The target is a MarR family protein from Actinomyces massiliensis.

Target sequence: MTTAQFTAMAALANGERTQAEVAVAIAVDPRNIGATVKQLVAVGWVQTRRHPEDARARLLSLTPEGQAWWSALQPTLRTERERFFQALTPKELSTLEDLLGRLESFHAGGSTNARDVEELDI

Starting nanobody, numbered sequentially along its chain: QVQLVESGGGLVQAGGSLRLSCAASGYTSGITQAGWFRQAPGKEREGVAAMNLRNDATLYADSVKGRFTISRDKGKNTVYLQMDSLKPEDTATYYCAAAVRDSSGYFKIHWGQGTQVTVSS

A model of the two together, with the target as the first chain:
Amino acid sequence: MTTAQFTAMAALANGERTQAEVAVAIAVDPRNIGATVKQLVAVGWVQTRRHPEDARARLLSLTPEGQAWWSALQPTLRTERERFFQALTPKELSTLEDLLGRLESFHAGGSTNARDVEELDI
Amino acid sequence: QVQLVESGGGLVQAGGSLRLSCAASGYTSGITQAGWFRQAPGKEREGVAAMNLRNDATLYADSVKGRFTISRDKGKNTVYLQMDSLKPEDTATYYCAAAVRDSSGYFKIHWGQGTQVTVSS
């Protein structure tokens, strides 16, 4: 994946954009963005549709596959997580995991415990 | 449930060739796209080549165009990377990757363990 292709996908990661908006976001000559978009469409990472209010504009978005590839290429979040936890020993990390697991169990179901809700109703 | 195993890496002199293989096993019917990525020490992982397995459309990094070729064996669930005219800057760990559609219709990327390619001058 070229730098242009990578940055085009980054510009689309948070939602649909016009081809012109993508060209501006990645600082590429608008005459060159067409080739980048064509390649990404052919491989199945980007999709296009006509702009509903401006027939001269083309809307670009990541395909489901493109979104998956983009998410998988974000090693920075993994590296930042490793750096965040490096102050802890493996034993301390295990203890933290246990403690978080206990909190999750207490709050099972994504709300106040069903028992707590029932007690309030009584 | 999809497993990807790379092979064919090694040490080669500049100007030489290697052919990497990526064999898929397990739930392979959901694989729609495949690619090769590489990571050199101290650098971010970068895309090298990709293929849409439905239409055989391919995409290459500019640094490898004309030297590397992605291909596949339709009958063997295997994707290849033919690497010709190798340069020292091609030295990296090479990873096979596949986009797999799950039962909910979402795509997840599966990665191989990587194979080392070292190009000496």

Structures and outcomes here are computed, not measured, so each effect on binding is at best an informed guess.

The first mutant, L59F, is expected to be a weaker binder than the starting design. The binder's Leu59, in CDR2, rests against target Gln39 and Val43. Phenylalanine keeps Val43 and reaches Met1, Gln5 and Trp45, but leaves Gln39. A flat ring may fit here less well than a branched chain, despite its reach. The starting design remains the current lead.

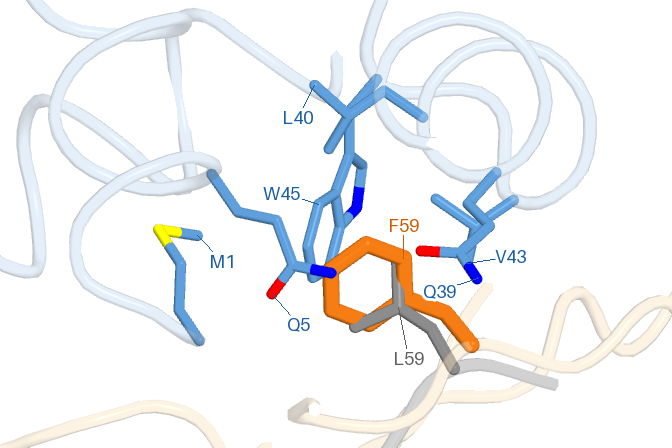
L59F near target Gln39, Val43 and Trp45, with the old side chain gray, the new one orange and target residues blue. Throughout, dashed lines are the polar contacts of just the one model drawn; the text goes by what most predictions agree on, which may be fewer bonds.

G35L+N52D+F107Y gives a large predicted loss. In the current lead, Gly35 of CDR1 grazes target Trp69, Asn52 of CDR2 hydrogen-bonds to the backbone of target Val43, and Phe107 of CDR3 lies against target Pro64 and Glu65. The mutant cannot be placed reliably. Leucine might crowd Trp69, and aspartate lacks asparagine's hydrogen-bond donor, but neither effect is isolated.

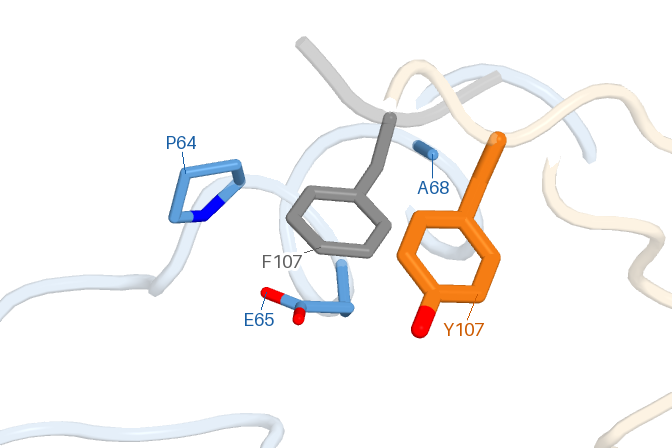
F107Y beside target Pro64, Glu65 and Ala68.

F107L comes out about level in the prediction and is not kept. The smaller leucine holds target Glu65 but loses Pro64, while the binder's Arg101 gains a salt bridge to Glu65. These changes may offset each other, and an aromatic ring seems dispensable here.

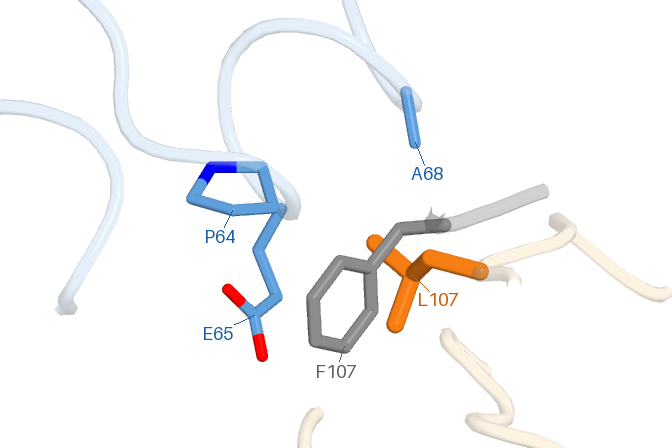
F107L with target Pro64, Glu65 and Ala68.

N52L+A97Y+I109A falls far behind in the prediction, with no dependable binding arrangement. Leucine cannot make the side-chain hydrogen bond from binder Asn52 to target Val43. In CDR3, tyrosine adds bulk where Ala97 meets target Trp69, and alanine shortens Ile109, which covered target Ala68, Trp69 and Ala72. Any of these could contribute.

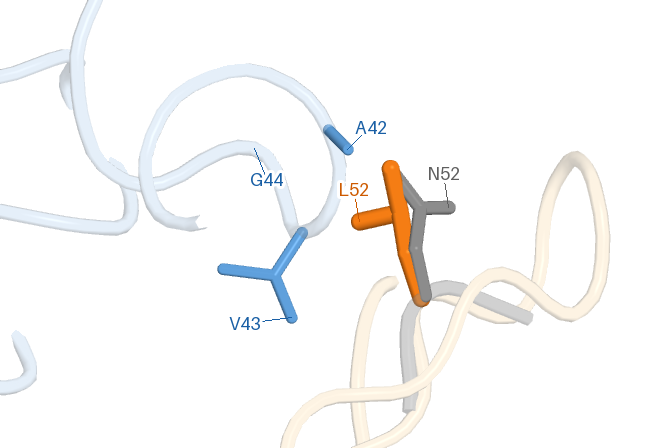
N52L, overlaid on the earlier design's pose, near target Ala42, Val43 and Gly44.

F107N is a predicted loss. Asparagine still touches target Pro64 and Glu65, and the salt bridge from binder Arg101 to Glu65 appears again, so the contacts alone do not explain the result. Since leucine is tolerated, this position may prefer a largely nonpolar side chain to a small amide.

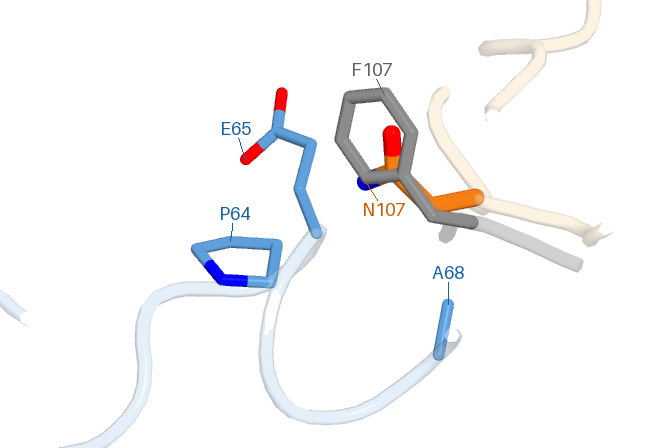
F107N next to target Pro64, Glu65 and Ala68.

A50L+A97D+I109D is expected to be a much weaker binder, and its position on the target is uncertain. Leucine enlarges the binder's Ala50, in CDR2, which sits against target Trp45. The aspartates replace Ala97 and Ile109, both nonpolar partners of target Trp69. Burying charges against a tryptophan is usually costly, though crowding at position 50 could also matter.

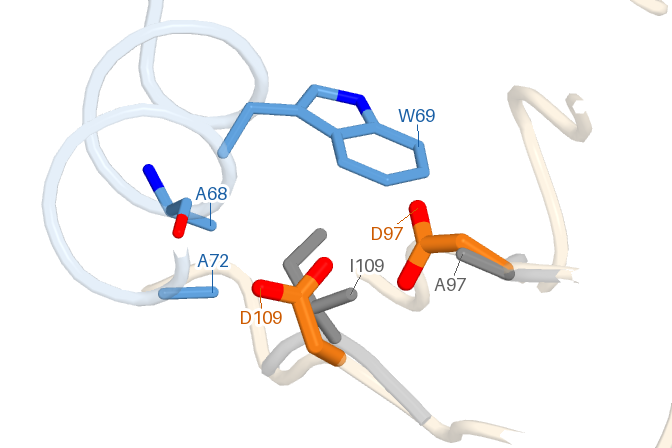
I109D and A97D, overlaid on the earlier design's pose, with target Ala68, Trp69 and Ala72.

For N52I+L59W+F107Y, the predicted loss is again large, and no trustworthy complex emerges. Isoleucine removes the amide that binder Asn52 offers to target Val43, tryptophan puts a bulky ring where Leu59 meets the same residue, and tyrosine adds a hydroxyl near target Glu65. Disturbing both of these CDR2 contacts with Val43 is a plausible cause.

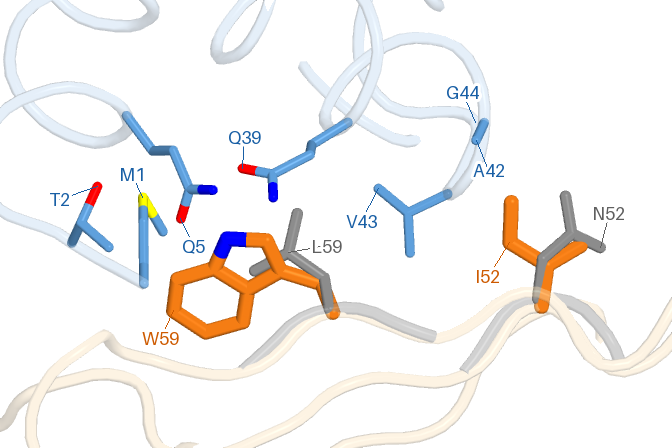
L59W and N52I, overlaid on the earlier design's pose, around target Gln39, Ala42 and Val43.

G35N+N55R+L59E comes out far behind in the prediction. The binder's Gly35 and Asn55, the latter in CDR2, only brush target Trp69 and Ala42, respectively, and both become larger. Glutamate brings a charge to Leu59's place beside target Val43. With no reliable structure for the mutant, crowding and charge burial remain conjectures.

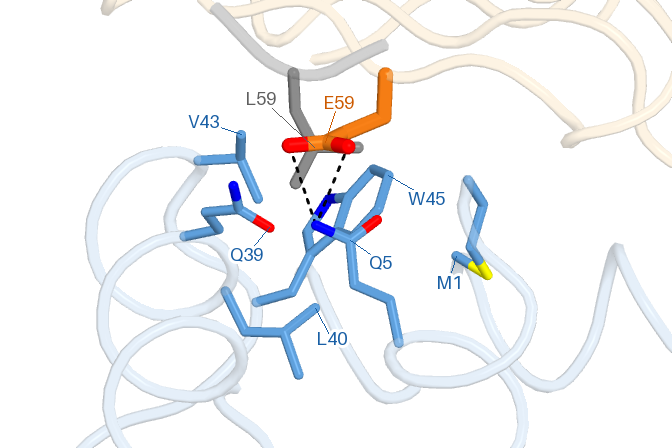
L59E among target Gln5, Gln39, Val43 and Trp45.

F107Y alone leaves predicted binding essentially unchanged, so the starting design is still the current lead. Tyrosine lies against target Pro64 and Glu65 just as phenylalanine does. This suggests that the earlier mutants containing F107Y owe their losses mainly to their other edits.

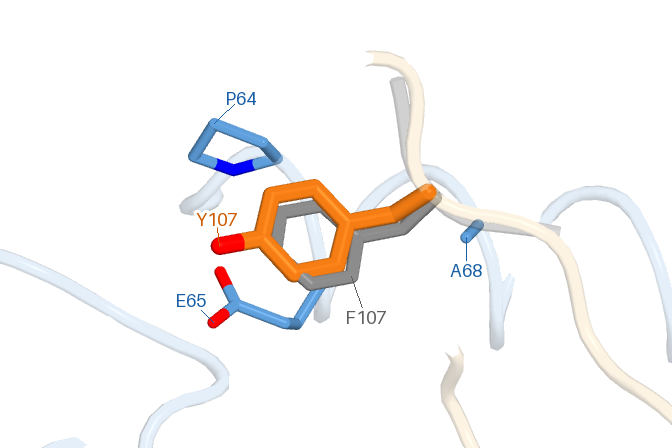
F107Y alongside target Pro64, Glu65 and Ala68.

L59Y+A99R+K108D is expected to bind far more weakly, and the mutant finds no convincing place on the target. Tyrosine puts another ring at binder position 59. In CDR3, a long, charged arginine replaces Ala99 against target Trp69, and aspartate reverses the charge of Lys108, which has no lasting target contact. The separate effects cannot be told apart.

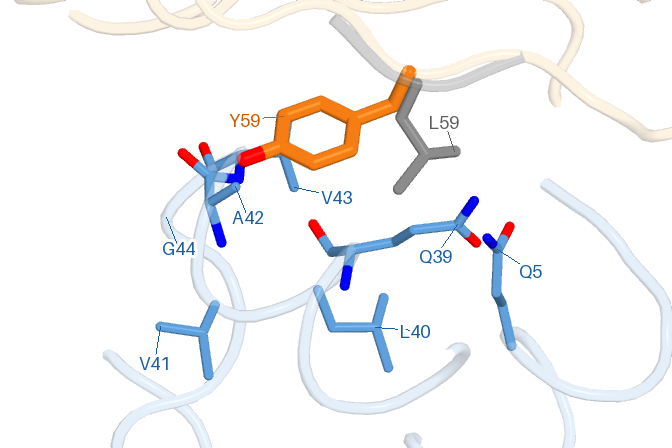
L59Y, overlaid on the earlier design's pose, near target Gln5, Gln39 and Val43.

Q33H comes out ahead in the prediction and becomes the current lead. The binder's Gln33, in CDR1, hydrogen-bonds to target Trp45 and Trp69 and to the backbone of Val43 and Gly44, while touching Glu65. Histidine keeps only the bonds to Val43 and Trp45, but its ring nestles against Trp45, Glu65 and Trp69.

Elsewhere in the binder, framework Phe37 reaches target Ala72, framework Arg45 hydrogen-bonds to that alanine's backbone, and Ala50 gains contact with Trp69 as Ala97 loses it. A ring that can both hydrogen-bond and lie against tryptophans may suit this site better than a flexible amide.

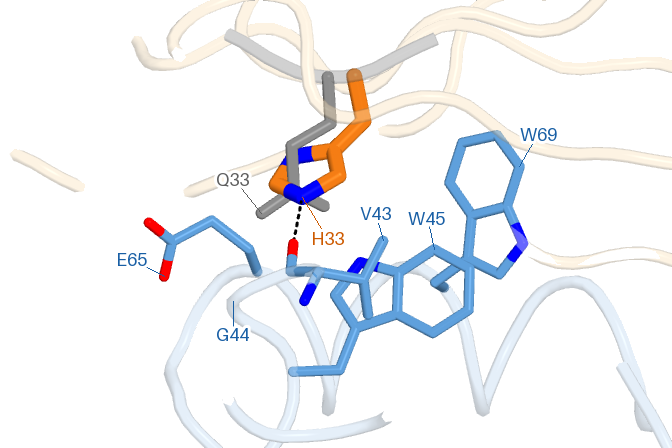
Q33H with target Val43, Gly44, Trp45, Glu65 and Trp69.

Built on the new lead, L59V+A98I+F107Y brings a large predicted loss. The binder's Leu59 now touches target Met1, Gln5, Val43 and Trp45, and the shorter valine retains only Val43 and Trp45. Isoleucine at CDR3 position 98 loses alanine's faint contact with target Trp69, while Tyr107 adds a hydrogen bond to target Glu65. Because F107Y was neutral earlier, the other edits are the likelier causes.

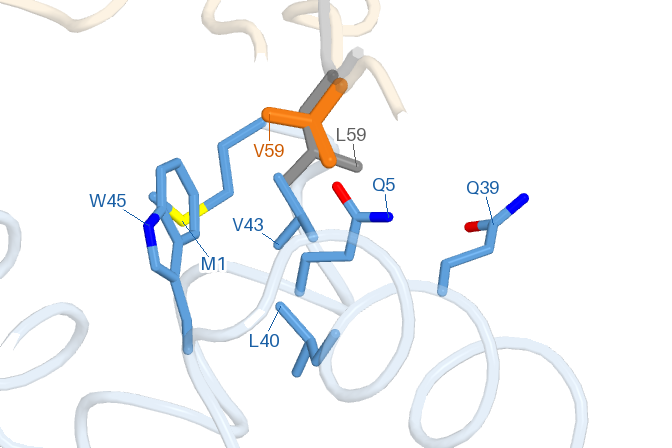
L59V near target Met1, Gln5, Val43 and Trp45.

S103T makes no appreciable difference to predicted binding and is not carried forward. Neither serine nor threonine at this CDR3 position stays in contact with the target, so the extra methyl group presumably has nothing to engage.

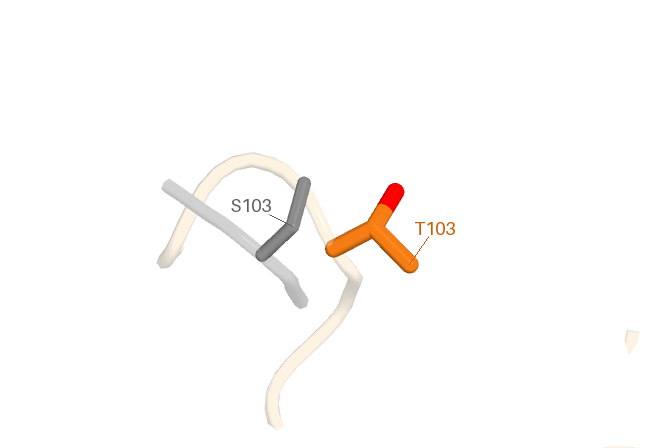
S103T, with the old binder overlaid on the new pose and no target residue close enough to draw.

A50D is expected to be a much weaker binder. In the current lead, the binder's Ala50 is tucked against target Trp45 and Trp69, whereas the mutant has no well-defined placement. This edit comes alone, so the loss belongs to it. The site probably cannot accommodate aspartate's charge, its extra size, or both.

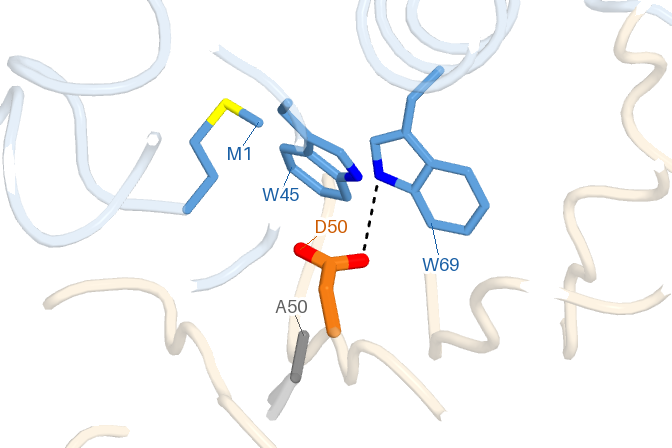
A50D beside target Met1, Trp45 and Trp69.

T58A+A99L+F107P is a predicted gain and becomes the current lead. Binder position 58, in CDR2, makes no stable target contact before or after. Leu99 extends beyond alanine's contact with target Trp69 to Glu65 and Ala68. Pro107 keeps target Pro64 and Glu65 and adds Ala68.

The binder's Ala97 also regains Trp69, while His33 loses it and Ile109 withdraws from Ala68 and Ala72. Leucine and proline may cover this target helix more snugly, and proline may stiffen CDR3, but no edit can be credited individually.

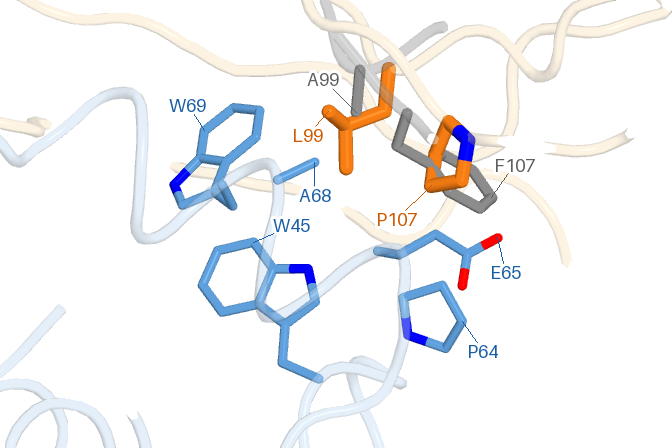
F107P and A99L against target Pro64, Glu65, Ala68 and Trp69.

The best design overall carries Q33H+T58A+A99L+F107P. It is expected to be a much stronger binder than the start, although its modelled interface is only moderately certain.

Final sequence: QVQLVESGGGLVQAGGSLRLSCAASGYTSGITHAGWFRQAPGKEREGVAAMNLRNDAALYADSVKGRFTISRDKGKNTVYLQMDSLKPEDTATYYCAALVRDSSGYPKIHWGQGTQVTVSS

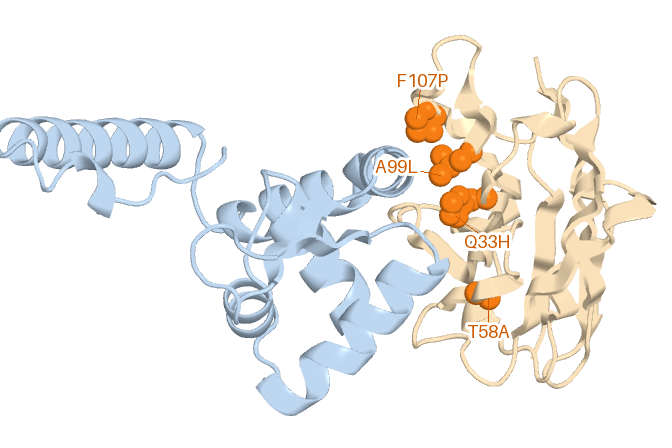
The final complex, with the target pale blue, the binder pale orange and side chains that differ from the start as orange spheres.

For this target, the predictions favor nonpolar cover over Trp69 and its helical neighbours, supplied by the binder's Phe37, Ala50, Ala97, Leu99, Pro107 and Ile109. Position 107 accepts leucine or an aromatic ring, and proline in combination, but fares worse with asparagine. Around target Val43 and Trp45, they favor histidine at binder position 33 and leucine at 59. Asn52, hydrogen-bonded to the Val43 backbone, looks worth keeping, though it was never changed alone.

Polar contacts complete the modelled interface, without having been tested directly. Binder Arg101 pairs with target Glu65, and binder Glu44 with target Arg83, despite the like charge of nearby Glu80. Binder Tyr60 and Asp62 hydrogen-bond to the target's N-terminus.

The predictions argue most directly against aspartate at binder position 50, phenylalanine at 59 and asparagine at 107. Combinations that place charges against target Trp69 or Val43 also fare poorly.